Scientist: The target is a VOC domain-containing protein from unclassified Candidatus Heimdallarchaeota, possibly just one domain of it: MVNTLAHLAIVVSNIDNAKSFFELLSGNQATEPHLVESQKVNTSFVTIGSTNIELLEPYGTDTPISKFIANRGGGIHHICIESDEFDNMIKNITDTGVRTLGEPSIGAKGKRIIFFHPKDTFNVLVELEEA

The starting design is a 65-residue minibinder: EMSLREEYEKVSSIYEEEMFELWSEYLEALSRGGSEEELERIFERMLELHEMFKAFQEFFEELMS

Here is the predicted structure of the unmutated complex.
């Protein structure tokens, strides 16, 4: 059984500065920032090992992400864990009392996904994805 | 004319956009010390959106089978 941190999304106030830092930290080149208009963010990706770091800079004002920066300076938006034992992992986690956001659905990659209730995961938004 | 597959992808994209927005609203509320009641309301909106999308996925599967 192998679970991996598939990606980690981080809200940043300045994507060029964050990009430079993570390039130095990882030894890899980040993608050029580009606008995801539907989410009102500029995004850049850099890989560390098998993990994809997704940098999110708010585009525009008065969005939840821009307010999150104003309140705390930024930070983790969510994490995605990939598991080759998807159903067993859900059972093991929920047996400890962790709630889910309903039952699994199919994500954009055609794989099953599920979210956990953030109050039960230390106020960190956690997604589980089937490998 | 849009195929059934293209219509599915459009609805899936809308769901992802709305879920990202709700997820972001949860973080914003948390960051300013939002009440447990407020956080739960945002989660309930996420659950409602999720259940609507699951119902759509099941309907679409029946159409394509």
């Amino acid at each position: 059984m192998v679970n991996t941190l598939a990606h980690l999304a981080i809200v940043v106030s300045n994507i060029d500065n964050a990009k430079s830092f993570f390039e130095l930290l990882s030894g890899n080149q980040a993608t050029e920032p580009h606008l995801v208009e539907s989410q009102k963010v500029n995004t850049s990706f850099v890989t560390i090992g098998s993990t994809n770091i997704e940098l999110l800079e708010p585009y525009g004002t008065d969005t939840p992400i821009s307010k999150f920066i104003a309140n705390r300076g930024g930070g983790i938006h969510h994490i995605c864990i990939e598991s080759d034992e998807f159903d067993n992992m859900i059972k093991n986690i929920t047996d400890t009392g962790v709630r889910t956001l309903g039952e699994p659905s199919i994500g954009a990659k055609g794989k099953r996904i599920i979210f956990f209730h953030p109050k039960d995961t230390f106020n960190v938004l956690v997604e589980l994805e089937e490998a | 004319e849009m195929s059934l597959r293209e219509e599915y992808e459009k609805v899936s994209s809308i769901y992802e956009e709305e879920m990202f927005e709700l997820w972001s609203e949860y973080l914003e509320a948390l960051s300013r010390g939002g009440s447990e009641e407020e956080l739960e309301r945002i989660f309930e909106r996420m659950l409602e959106l999720h259940e609507m999308f699951k119902a759509f996925q099941e309907f679409f599967e029946e159409l394509m089978s």

How does it sit?

Colleague: Two helices make the contacts. On the first, binder F20, W23 and L27 gather around target H77. On the second, binder F43, M46, L47 and H50 surround target loop residue L101. Every structure and outcome here is a computed prediction, with no experiment behind it.

Scientist: Binder Y8 only grazes target I106. What does Y8->H do?

Colleague: It is predicted to be harmless. Histidine settles against I106, but contacts are gained and lost elsewhere, apparently cancelling out. The starting design remains the current lead.

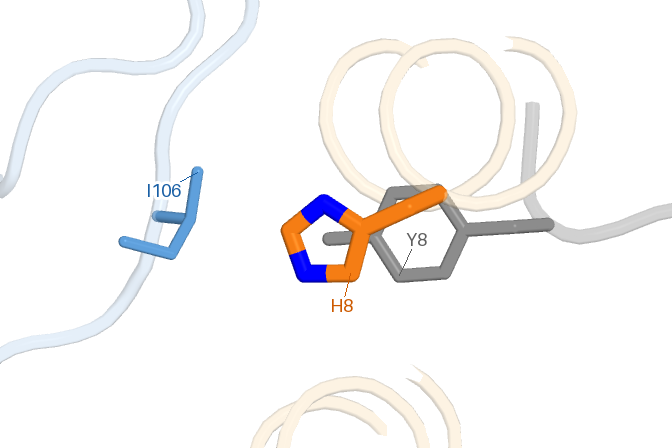
Y8->H beside target I106, with the old side chain gray, the new one orange and target residues blue. Only one of the repeated predictions is pictured each time, with dashes for its possible hydrogen bonds; the description keeps to bonds found in a majority of the models.

Scientist: What about L27->N/E28->Q/Q57->I? L27 rests on target F68 and H77, E28 on P64 and K67, and Q57 hydrogen-bonds to the I106 backbone.

Colleague: That is expected to reduce affinity sharply. No reliable pose emerges, so contacts cannot explain it, and no single mutation can be blamed.

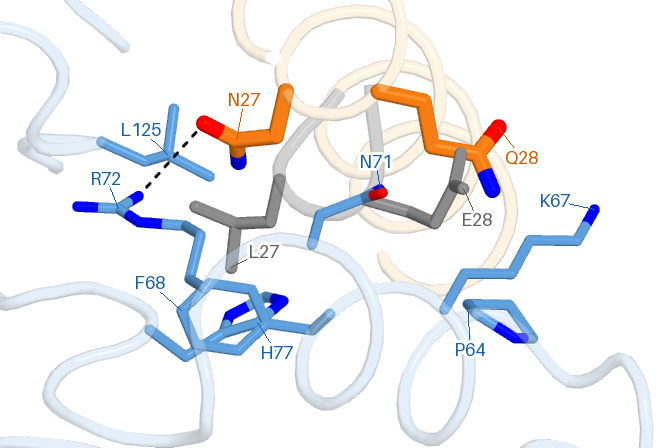
L27->N and E28->Q near target P64, K67, F68 and H77.

Scientist: E21 lies against target P64. And with E21->F?

Colleague: Predicted affinity hardly moves. The ring touches the same proline, so its extra bulk seems to buy little. E21 stays.

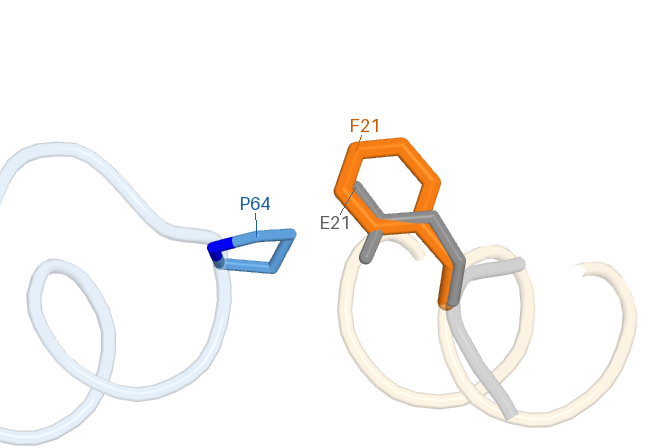
E21->F beside target P64.

Scientist: On the second helix, F43 contacts target L101, H117 and P118. How does F43->W fare?

Colleague: It is expected to enhance affinity, and becomes the current lead. Tryptophan keeps those partners and adds T100 and F116, probably because its larger ring covers more of this patch. Binder E28 also gains a hydrogen bond to target N71.

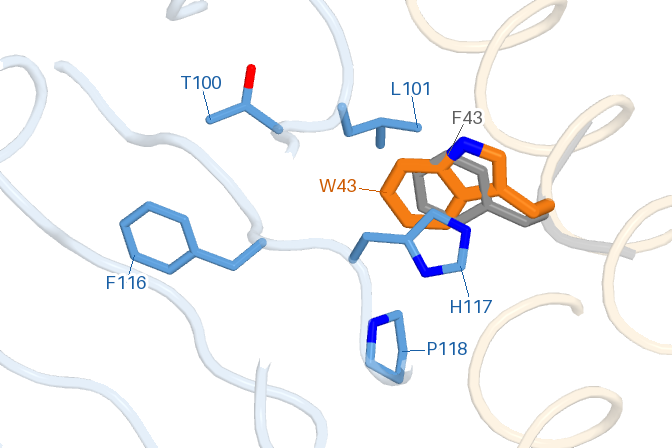
F43->W among target T100, L101, F116, H117 and P118.

Scientist: Then L30->N/S31->W/H50->A? L30 touches target N123, S31 meets F68 and R72 and hydrogen-bonds to N71, and H50 bonds to the L101 and E103 backbone.

Colleague: This variant is predicted to be very harmful. Asparagine hydrogen-bonds to target K119 and N123, but tryptophan gives up F68 and the N71 bond, and alanine loses both backbone bonds. Those losses may outweigh the gain, though I cannot separate them.

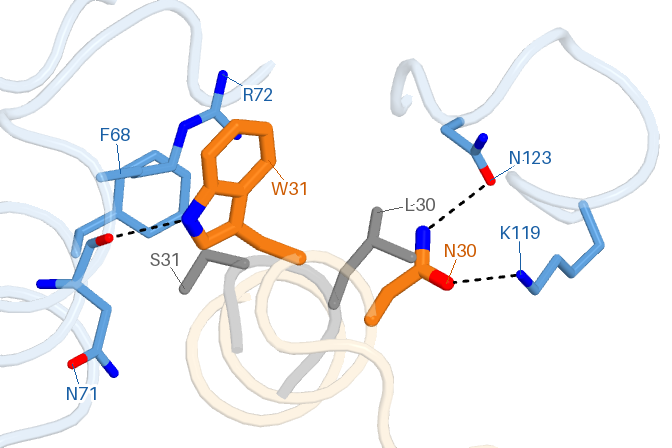
L30->N and S31->W near target F68, N71, R72, K119 and N123.

Scientist: R32 just brushes target N71. What follows from R32->T?

Colleague: Affinity is expected to fall. Threonine sits against N71, but binder L27 and S31 lose target F68, and E28 loses P64. Perhaps threonine, a poor helix former, unsettles this stretch.

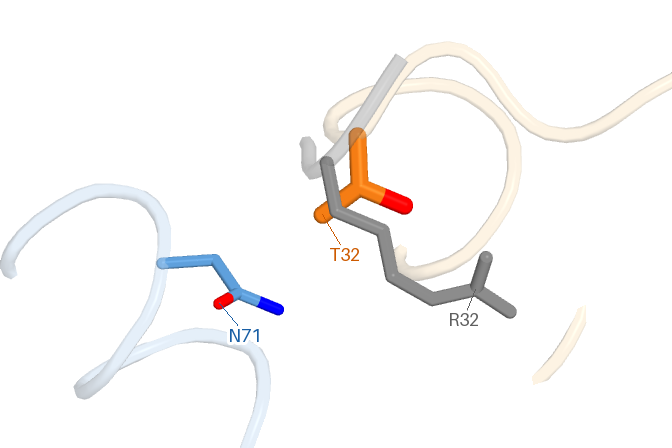
R32->T beside target N71.

Scientist: And E16->T? In the current lead, E16 touches target A108 and hydrogen-bonds to its backbone.

Colleague: Harmless, by prediction. Threonine makes no lasting contact, which suggests that bond contributes little. E16 stays all the same.

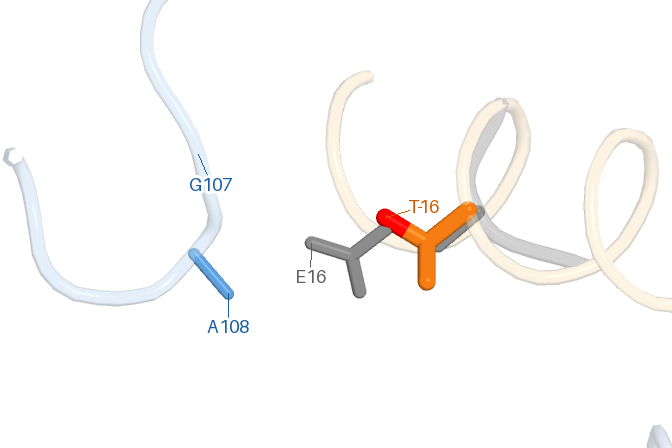
E16->T near target G107 and A108.

Scientist: What happens with L27->K, where leucine rests on target F68 and H77?

Colleague: It is predicted to be harmful. Lysine keeps both contacts and adds a hydrogen bond to the I76 backbone, but partly burying a charge beside those rings probably costs more than the bond repays.

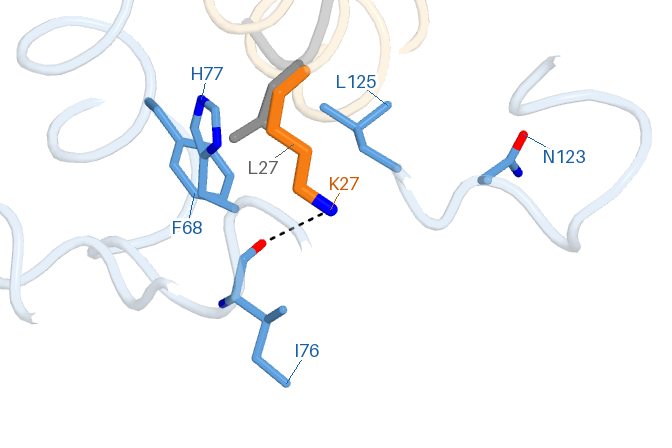
L27->K among target F68, I76 and H77.

Scientist: Consider E17->D/W23->M/K54->N. In the current lead, E17 touches target S38, W23 meets F115 and L125, and K54 lies along P104 and S105, bonding to the P104 backbone.

Colleague: The combination is expected to enhance affinity, so it becomes the current lead. Aspartate hydrogen-bonds to target S38 and Q39. Methionine keeps F115 and L125 while reaching H77 and H78, and asparagine bonds to the backbone of both E103 and P104. Shorter polar groups and a flexible hydrophobic chain may fit more closely, but the credit belongs to the set.

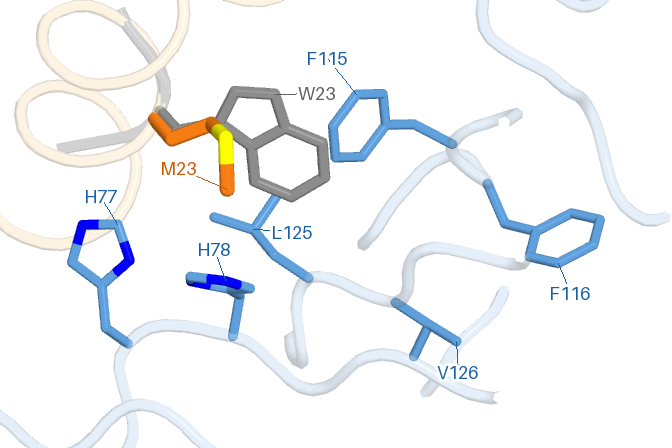
W23->M among target H77, H78, F115 and L125.

Scientist: How about E21->Q/E28->D/L47->I? E21 and E28 both touch target P64, E28 also meets K67 and N71, and L47 rests on L101.

Colleague: Together they are predicted to be harmful. Glutamine bonds to the target Q39 backbone and isoleucine keeps L101, but positions 21 and 28 both leave P64. Binder S31 also loses its N71 bond, and M46 its L101 contact. These scattered losses may add up.

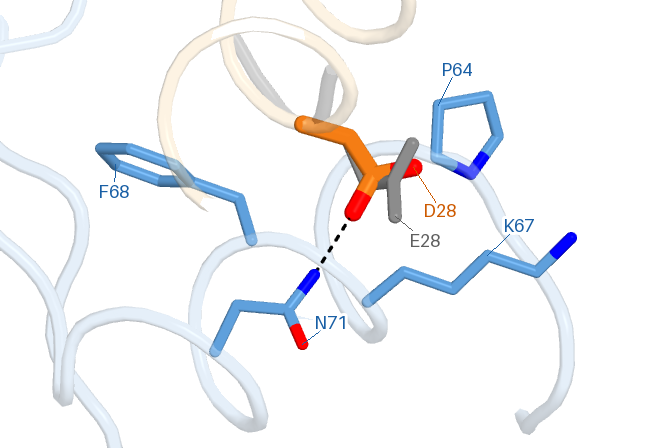
E28->D near target P64, K67, F68 and N71.

Scientist: L27->G removes the side chain lying on target F68 and H77. What is the effect?

Colleague: It is expected to reduce affinity. Glycine scarcely reaches F68 and loses H77, likely leaving a gap and loosening the helix.

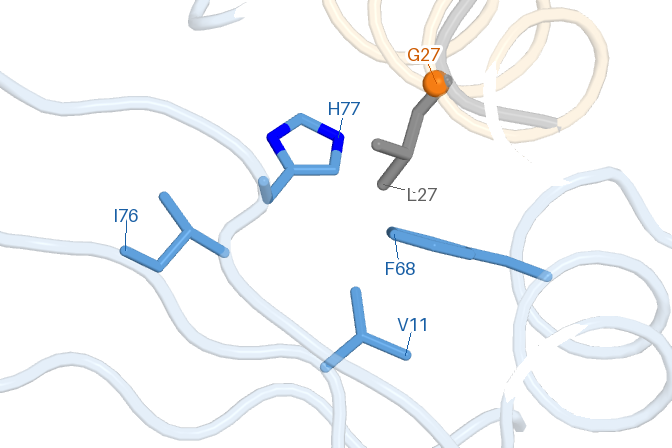
L27->G near target F68, I76 and H77.

Scientist: E36 forms a salt bridge with target K119. What of E36->D?

Colleague: The swap is predicted to be harmless. Aspartate keeps the bridge, so either length seems to serve. The current lead keeps E36.

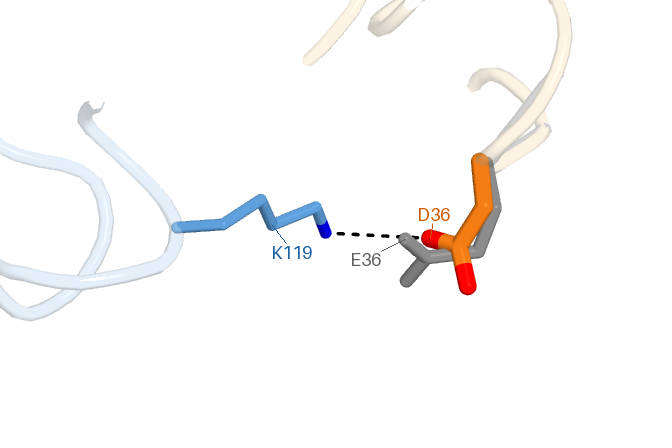
E36->D beside target K119.

Scientist: And L27->G/H50->N/Q57->R? L27 covers target F68 and H77, H50 bonds to the L101 and E103 backbone, and Q57 to that of I106.

Colleague: Affinity is expected to stay about level, and the current lead stands. Glycine again loses its packing, asparagine preserves both backbone bonds, and arginine touches I106 without bonding. Binder N54 gains a hydrogen bond to target S105. The other two mutations seem to offset the glycine, though the contacts do not clearly show how.

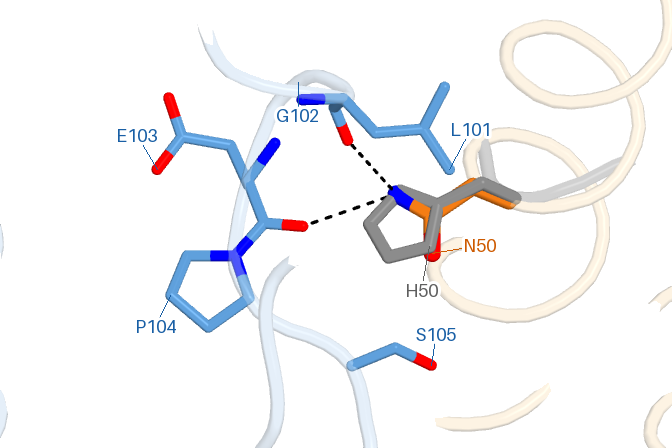
H50->N along target L101 through S105.

Scientist: D17 hydrogen-bonds to target S38 and Q39. Does D17->Q change anything?

Colleague: It is predicted to be harmful. Glutamine merely leans on S38, as the original glutamate did, which suggests that the shorter aspartate is better placed to make those bonds.

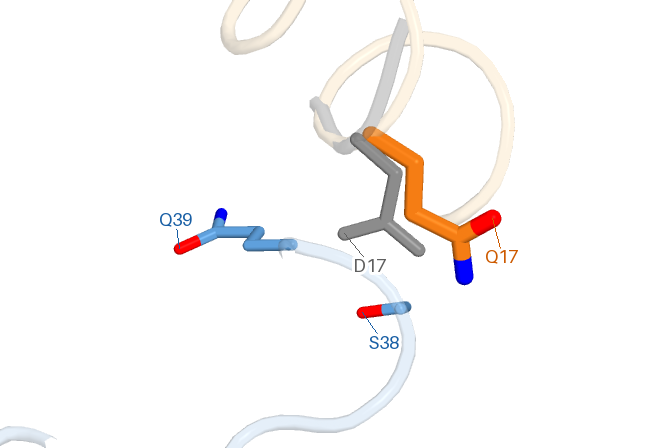
D17->Q beside target S38 and Q39.

Scientist: S13 has no regular partner on the target. What does S13->K bring?

Colleague: Little change in predicted affinity. Lysine only skims target S38 and Q39, probably staying mostly in solvent, and is not kept.

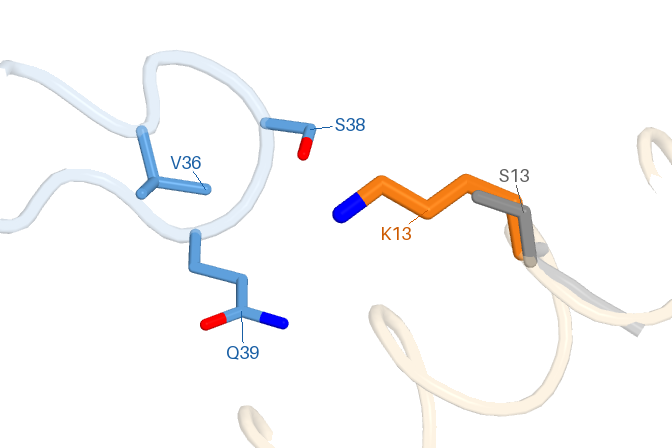
S13->K near target V36, S38 and Q39.

Scientist: Take F20->W/E28->P/E40->R. F20 nestles among target Q39, V41, L56 and H77, E28 meets P64, K67 and N71, and E40 hydrogen-bonds to H117.

Colleague: That is expected to reduce affinity greatly, and no trustworthy pose remains. Tryptophan might crowd the pocket, proline distort the helix, or arginine spoil the H117 bond, but none is isolated.

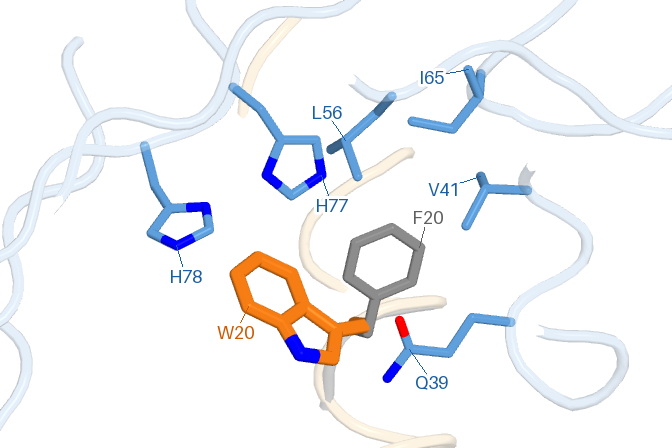
F20->W, laid onto the earlier design's pose, among target Q39, V41, L56 and H77.

Scientist: What about R32->M/L47->F/Q57->A? R32 grazes target N71, L47 rests on L101, and Q57 bonds to the I106 backbone.

Colleague: The prediction is that this is harmful. Methionine and phenylalanine keep much the same contacts, while alanine lets go of I106 and binder E28 loses its N71 bond. Those losses could be responsible, despite new contacts elsewhere.

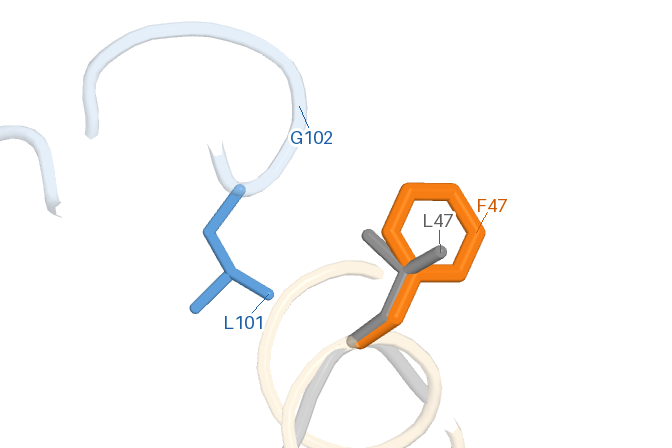
L47->F beside target L101 and G102.

Scientist: S24 sits against target P64 and I65 and hydrogen-bonds to H77. How does S24->R fare?

Colleague: It is expected to reduce affinity severely. The pose becomes too uncertain to read, but arginine is probably too large for the space that serine occupies.

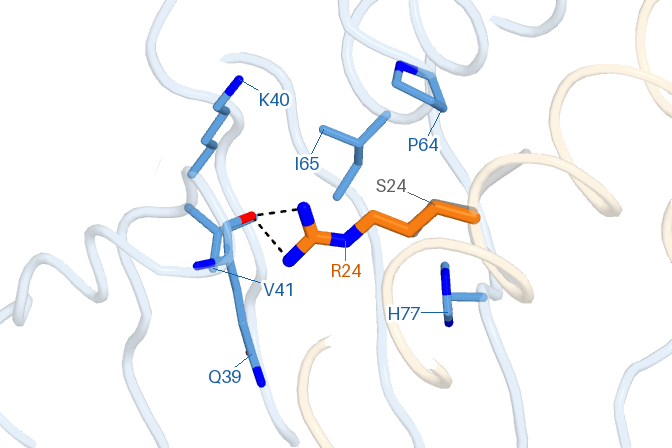
S24->R near target Q39, P64, I65 and H77.

Scientist: Which design comes out best overall?

Colleague: The one carrying E17->D/W23->M/F43->W/K54->N, predicted to bind far better than the start, with a confidently modelled interface: EMSLREEYEKVSSIYEDEMFELMSEYLEALSRGGSEEELERIWERMLELHEMFNAFQEFFEELMS

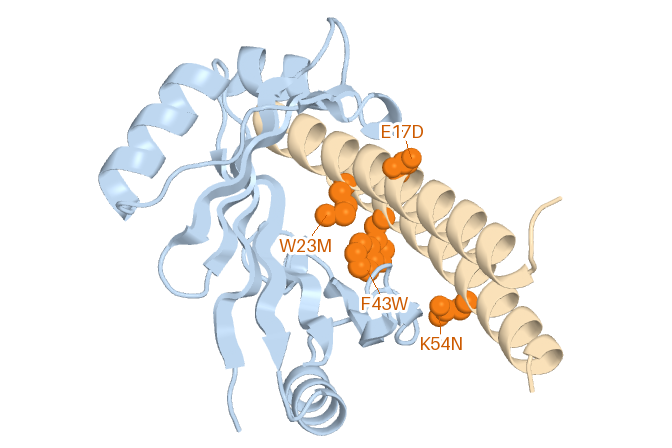
The final complex, with the target pale blue, the binder pale orange and side chains that differ from the start as orange spheres.

Scientist: So what does this target want from a binder?

Colleague: The predictions favor a hydrophobic stripe on the first helix, with binder F20, M23 and L27 around target H77, and a small serine at 24 among them. On the second helix they favor tryptophan at 43 against target F116, H117 and P118, with binder M46 and L47 on target L101.

Around that core, they favor well-placed polar groups: aspartate at 17 for target S38 and Q39, binder E28 and S31 for target N71, and side chains at 50 and 54 that hydrogen-bond to the backbone from target L101 to P104. Evidence for 20, 23, 28, 31, 47, 50 and 54 comes only from combined mutations, so it is less firm.

Binder positions 8, 13, 16 and 21 each tolerate the single mutation tried, and 36 accepts either acid. The predictions argue against arginine at 24, lysine or an uncompensated glycine at 27, glutamine at 17 and threonine at 32.